Interviewer: An aspartate lies beside a largely hydrophobic stretch of sheet on our target, the CRISPR-associated endoribonuclease Cas2 from Bacillales.

The target sequence is: MRRYVIVSYDISDPRRWRKVYKIVRGYGTHIQYSVFLCQLTERDEAELRELLLDVIHHSMDQVIFARLGTVQSKAAERNMTCIGRDFVPMDLKGFVF

The starting minibinder is: QSIRIRVKTKGALLALIRRYRRLYRRNRSRRRRNAFIARFLIVVYPVVNALLGEDSEDVDVDIEIEGIN

The predicted pose of the binder on its target:
Amino acid sequence: MRRYVIVSYDISDPRRWRKVYKIVRGYGTHIQYSVFLCQLTERDEAELRELLLDVIHHSMDQVIFARLGTVQSKAAERNMTCIGRDFVPMDLKGFVF
Amino acid sequence: QSIRIRVKTKGALLALIRRYRRLYRRNRSRRRRNAFIARFLIVVYPVVNALLGEDSEDVDVDIEIEGIN
Repeated sequence: MRRYVIVSYDISDPRRWRKVYKIVRGYGTHIQYSVFLCQLTERDEAELRELLLDVIHHSMDQVIFARLGTVQSKAAERNMTCIGRDFVPMDLKGFVF
Repeated sequence: QSIRIRVKTKGALLALIRRYRRLYRRNRSRRRRNAFIARFLIVVYPVVNALLGEDSEDVDVDIEIEGIN
């Protein structure tokens, strides 16, 4: 069973960053800087997690996995066309870091 | 060395965003981590809307954060 997994990373070293990018691009679609939307089985996710954890520096780097519920084939396909939009709730617009 | 957060409503996701923004402002010892988490969650919200539908308040998002700074 596949599910959507959003993967994001904050890698402090440029060489490790490129290694992480190269790995993650094999598992999903780039949606924003260092953010990928993946459709993964449990096995795919385990493989991805192992590859990333082998590359990152555990005290300097961070990786986040956000697992969404079961992939809904038809609804998800229709809604995928909206992911590239600047659709943000009004109370979240203007967050600055 | 990992943090796991389970979110069951869009309202809870928004509250989590506000919490990490507040932690970013107040907690210097984990500023980079809290900023990264907050920025990530802001991206998650529109993705959840696109994939699970704007009319649903119920979601199921299981967030795992690896790497401790």

How do they meet?

Designer: That aspartate, target D10, forms a salt bridge with R32 on the binder's second helix. This helix lies across the sheet, while the binder's second strand pairs with the target strand running from V63 to R67. All structures and binding effects here are computed, and only experiments could confirm them.

Interviewer: What does V43→L do?

Designer: Predicted binding is unchanged. The longer side chain, on the second helix, trades target Q32 for V35, while binder V44 loses target I6. Packing seems merely redistributed, and valine stays.

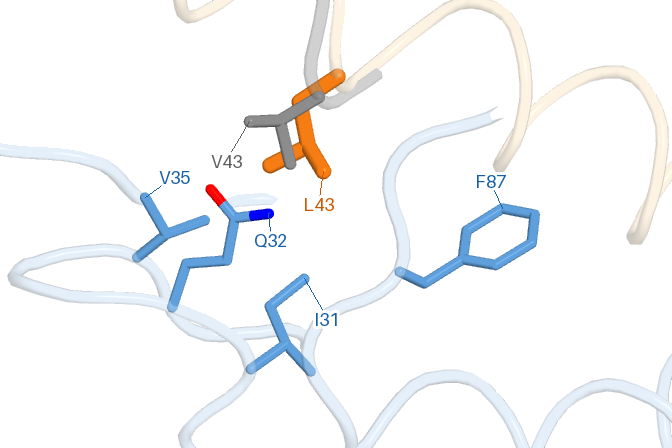
V43→L near target Q32 and V35, with the old side chain gray, the new one orange and target residues blue. The close-ups each come from a single predicted structure, whose polar contacts are dashed; some don't hold up in repeat predictions, and the text doesn't count them.

Interviewer: And R18→E, on the first helix?

Designer: It leaves predicted binding unchanged. Neither side chain keeps a steady target contact, which probably explains why reversing the charge matters so little.

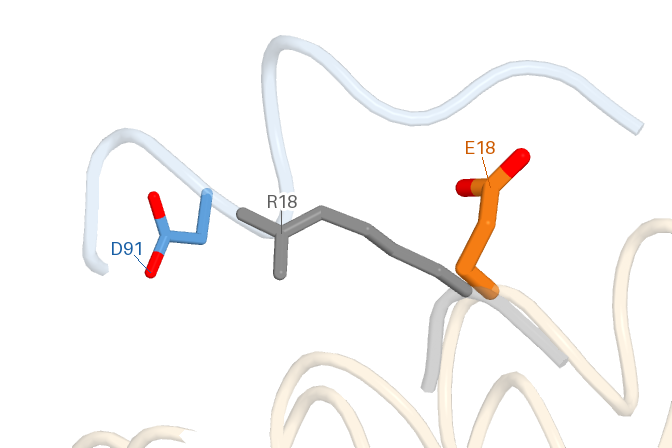
R18→E, shown with target D91.

Interviewer: What about R18→Y?

Designer: Again, predicted binding is unchanged. Tyrosine only grazes target D91, so the baseline keeps its arginine.

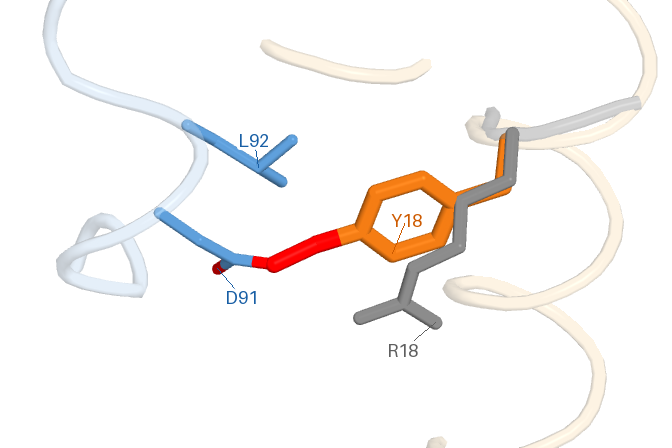
R18→Y, shown with target D91 and L92.

Interviewer: How does I42→L/E54→G/D62→W fare?

Designer: Predicted binding is greatly reduced, with no reliable placement of the binder. Helix residue I42 and loop residue E54 have no steady target contacts in the baseline, whereas strand residue D62 pairs its backbone with target R67. Tryptophan might disturb that pairing, but no single substitution can be blamed.

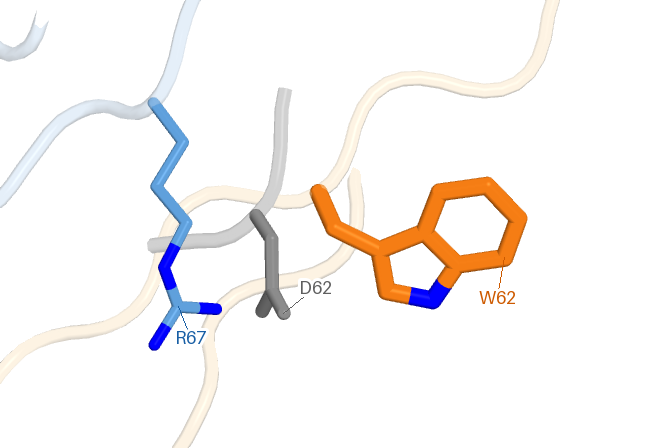
D62→W, shown with target R67.

Interviewer: What happens with E64→H, on the pairing strand?

Designer: Predicted binding is essentially unchanged. Histidine gives up salt bridges to target R49 and R67 but preserves the backbone hydrogen bond to F65. Those bridges look dispensable, although new contacts between binder N69 and target S59 may compensate. Glutamate stays.

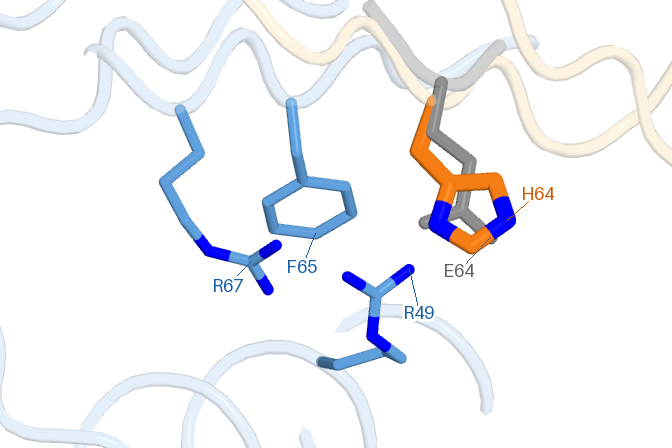
E64→H, shown with target R49, F65 and R67.

Interviewer: Take I17→R/I42→T/E66→R.

Designer: Predicted binding is improved, and this becomes the baseline. Position 17, on the first helix, loses its packing against target F95, which T42 now touches. On the strand, R66 retains contact with target L53 and the backbone bond to V63, but replaces a salt bridge to R49 with a like-charge encounter. These contacts don't explain the gain, and the credit can't be divided.

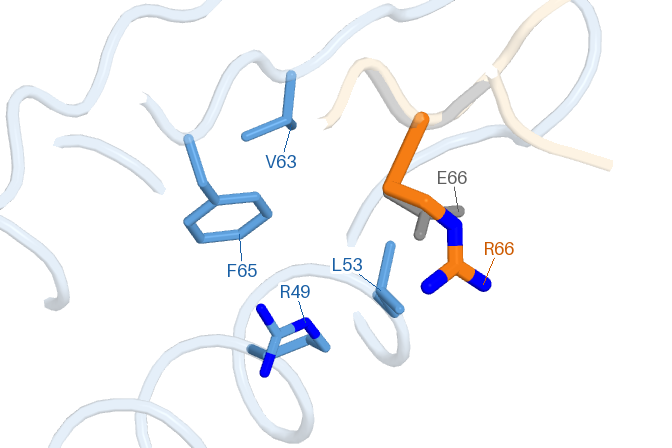
E66→R, shown with target R49, L53, V63 and F65.

Interviewer: And A38→S, on the second helix?

Designer: Predicted binding is sharply reduced, and the complex has no dependable arrangement. A38 has no steady target contact, so the cause is unclear. Serine favors helices less than alanine and might unsettle the binder itself.

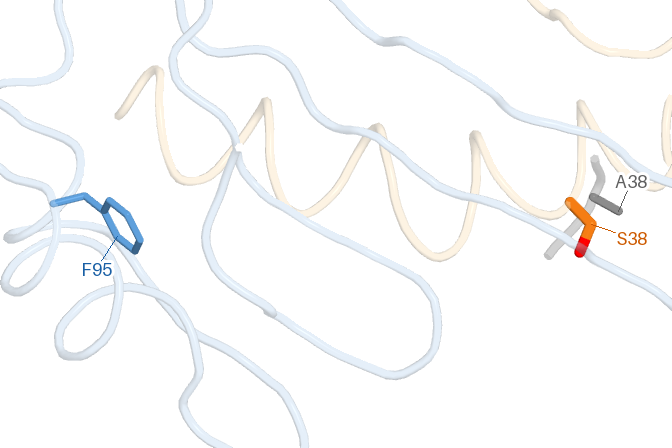
A38→S, shown with target F95.

Interviewer: What does F36→Y do on that helix?

Designer: Predicted binding is reduced. Phenylalanine rests against target S8, Y9, D10, Q62 and I64. Tyrosine keeps those contacts and adds hydrogen bonds to S8 and the backbone of S8 and Y9. Perhaps they don't repay the cost of stripping water from its hydroxyl.

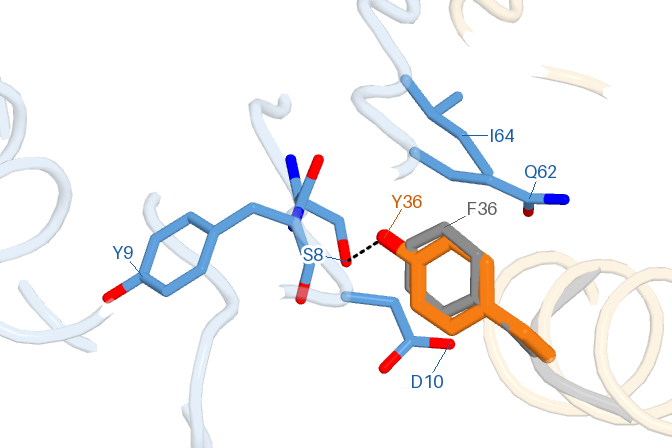
F36→Y, shown with target S8, Y9, D10, Q62 and I64.

Interviewer: How about R39→V/L51→I/D62→E?

Designer: The combination has reduced predicted binding, and the binder shifts. On the helix, position 39 moves from target L92 and F95 to S8 and I64, and position 51 leaves Y4 for N79 and I83. Position 62 pairs with target G69 and T70 instead of R67, and binder R32 loses its bridge to D10. The altered strand pairing may be costly, but the substitutions' effects are entangled.

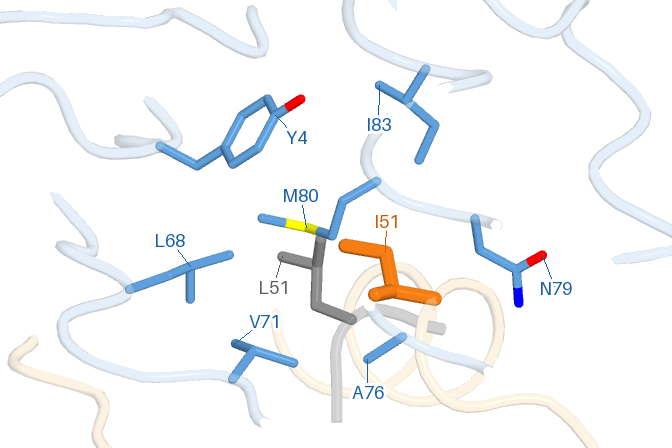
L51→I, shown with target Y4, A76, N79, M80 and I83.

Interviewer: And F36→T?

Designer: Predicted binding is greatly reduced. Threonine hydrogen-bonds to target D10 and still touches Q62, but loses S8, Y9 and I64. A small polar group apparently cannot replace the ring's broad coverage.

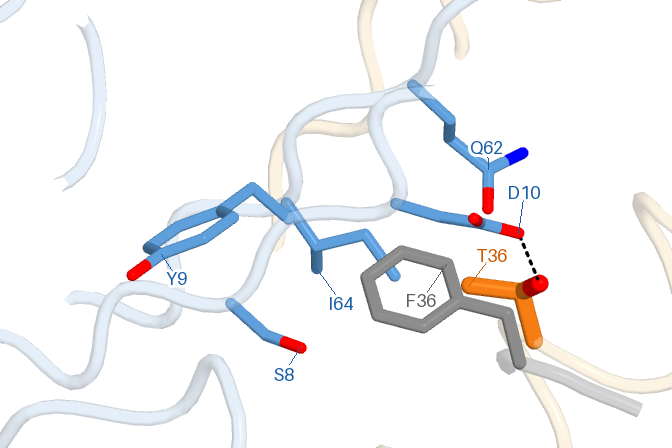
F36→T, shown with target S8, Y9, D10, Q62 and I64.

Interviewer: What comes of R66→Y?

Designer: Predicted binding is improved, so tyrosine joins the baseline. It keeps the backbone bond to target V63 and lies against R49, L53 and F65, while binder E64 switches its salt bridge from R49 to R67. The likely benefit is broader packing without a positive charge beside R49.

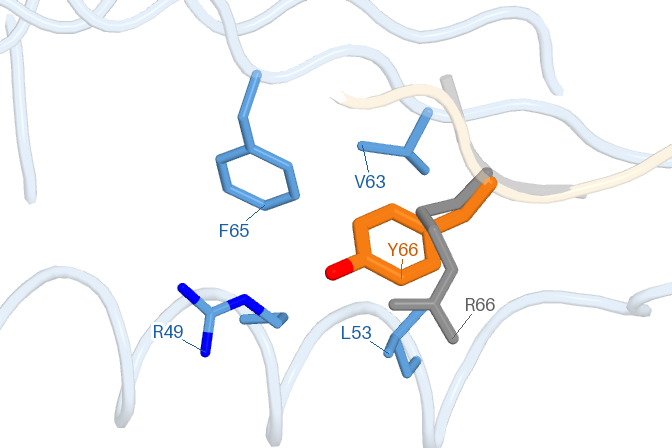
R66→Y, shown with target R49, L53, V63 and F65.

Interviewer: And V43→I?

Designer: Predicted binding remains unchanged. Isoleucine settles against target Q32 and V35, which valine only brushes in this baseline. As with leucine, extra bulk brings no clear benefit, and valine stays.

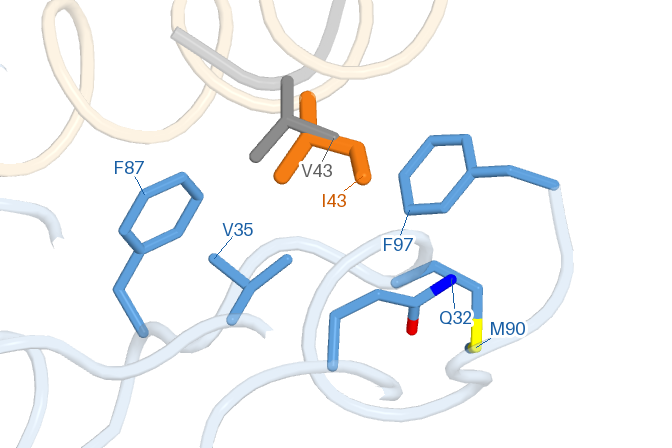
V43→I, shown with target Q32 and V35.

Interviewer: What does R32→E do?

Designer: It leads to reduced predicted binding. Arginine bridges to target D10 and touches S12, while glutamate holds no steady contact. The acidic D10 presumably favors a positive neighbor.

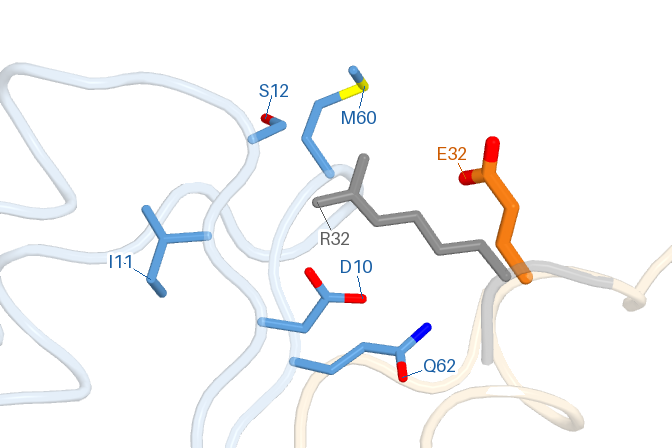
R32→E, shown with target D10 and S12.

Interviewer: What about F36→A?

Designer: Predicted binding is reduced. Of the ring's partners, alanine reaches only target D10, suggesting again that coverage matters. The contacts don't explain why threonine fares worse still.

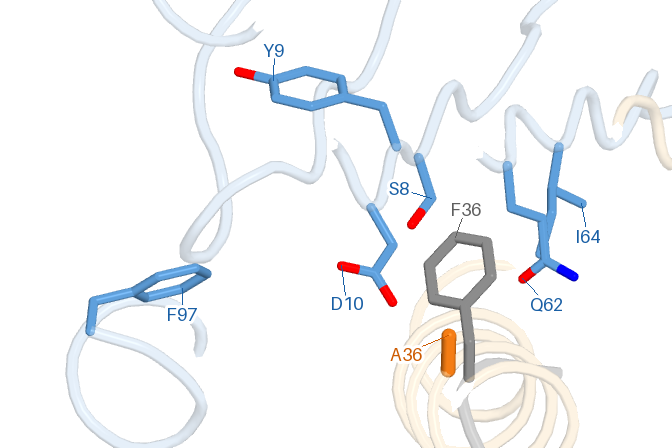
F36→A, shown with target S8, Y9, D10, Q62 and I64.

Interviewer: And L51→F, near the end of the second helix?

Designer: Predicted binding comes out unchanged. The ring keeps target Y4 and exchanges L37 and I83 for L68, G69, A76 and M80, but binder D60 loses its backbone bond to G69. Gains and losses may cancel, and leucine stays.

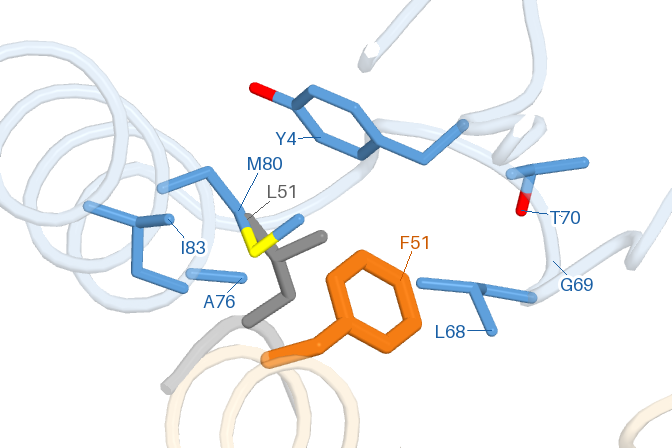
L51→F, shown with target Y4, L68, G69, A76 and M80.

Interviewer: What about its neighbor, L52→F?

Designer: Here predicted binding is improved, and the substitution is kept. Leucine has no steady target contact, whereas phenylalanine reaches L68, G69 and V71. Binder V47 also gains target M80 and I83, and L51 gains L68. The ring appears to extend the hydrophobic interface without displacing the backbone bond to G69.

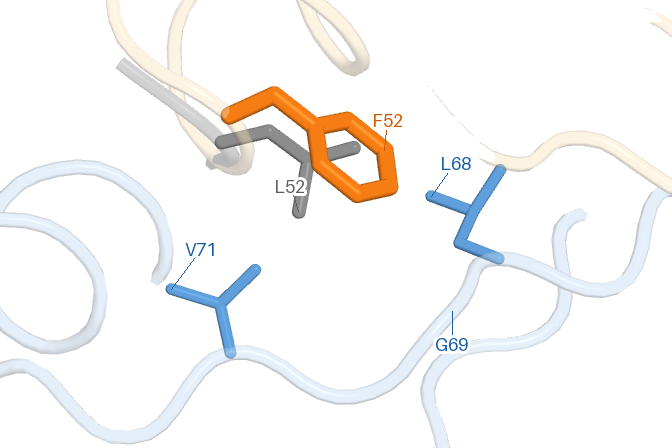
L52→F, shown with target L68, G69 and V71.

Interviewer: How does A50→E fare on that helix?

Designer: Predicted binding is strongly reduced. Glutamate retains the backbone bond to target N79 and contact with I83, but loses the packing against N79, and the binder moves. Binder R32 loses its bridge to D10, and F36 leaves S8 and Y9. A long, charged side chain probably fits poorly where alanine nestles against the target helix.

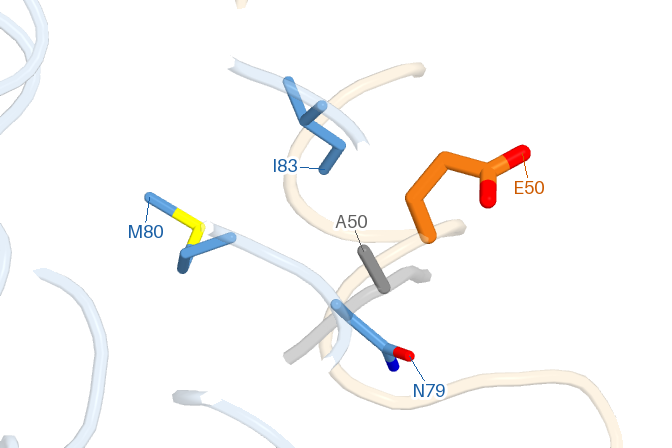
A50→E, shown with target N79, M80 and I83.

Interviewer: And R39→Y/A50→R/I63→K?

Designer: Predicted binding is greatly reduced, with no trustworthy docking position. In the baseline, R39 lies against target L92 and F97, A50 against N79 and I83, and strand residue I63 only skims I64, F65 and A66. Another long, charged residue at 50 is suspect, but this step cannot isolate it.

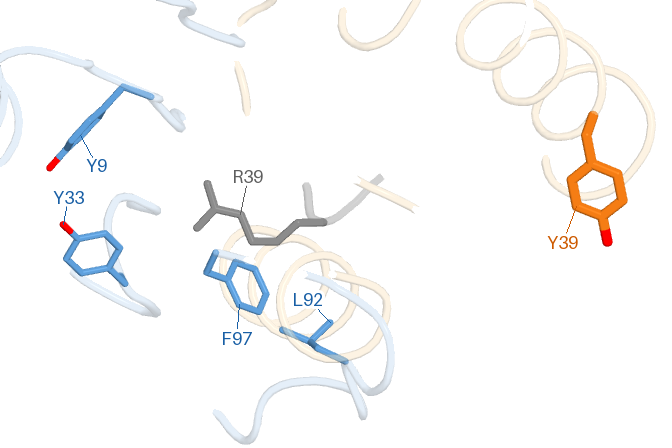
R39→Y, with the variant laid onto the earlier design's pose, shown with target Y9, Y33, L92 and F97.

Interviewer: Which design is best overall?

Designer: The one carrying I17→R/I42→T/L52→F/E66→Y. Its predicted binding is greatly improved over the start, and its interface is modelled with confidence.

Its sequence is: QSIRIRVKTKGALLALRRRYRRLYRRNRSRRRRNAFIARFLTVVYPVVNALFGEDSEDVDVDIEIYGIN

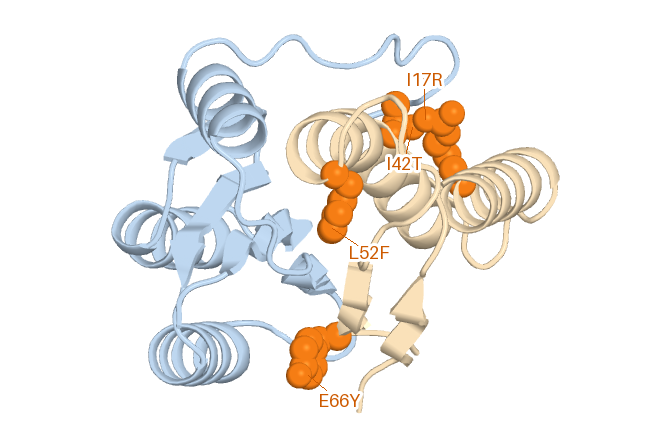
The final complex, with the target pale blue, the binder pale orange and side chains that differ from the start as orange spheres.

Interviewer: What does this target want from a binder?

Designer: The predictions favor a hydrophobic helix face over the sheet, alongside a strand whose backbone pairs with target V63, F65 and R67. On the helix, they favor arginine at 32 for target D10, phenylalanine at 36 over S8, Y9 and I64, and phenylalanine at 52 against L68 and V71. Binder F40, V44 and V47 also cover the sheet, though they go untested. On the strand, tyrosine at 66 suits target R49, L53 and F65.

Positions 18, 43, 51 and 64 tolerate some variation. The predictions argue for keeping alanine at 38 and 50, and against an acid at 32, a long charged side chain at 50, or a smaller or hydroxyl-bearing one at 36.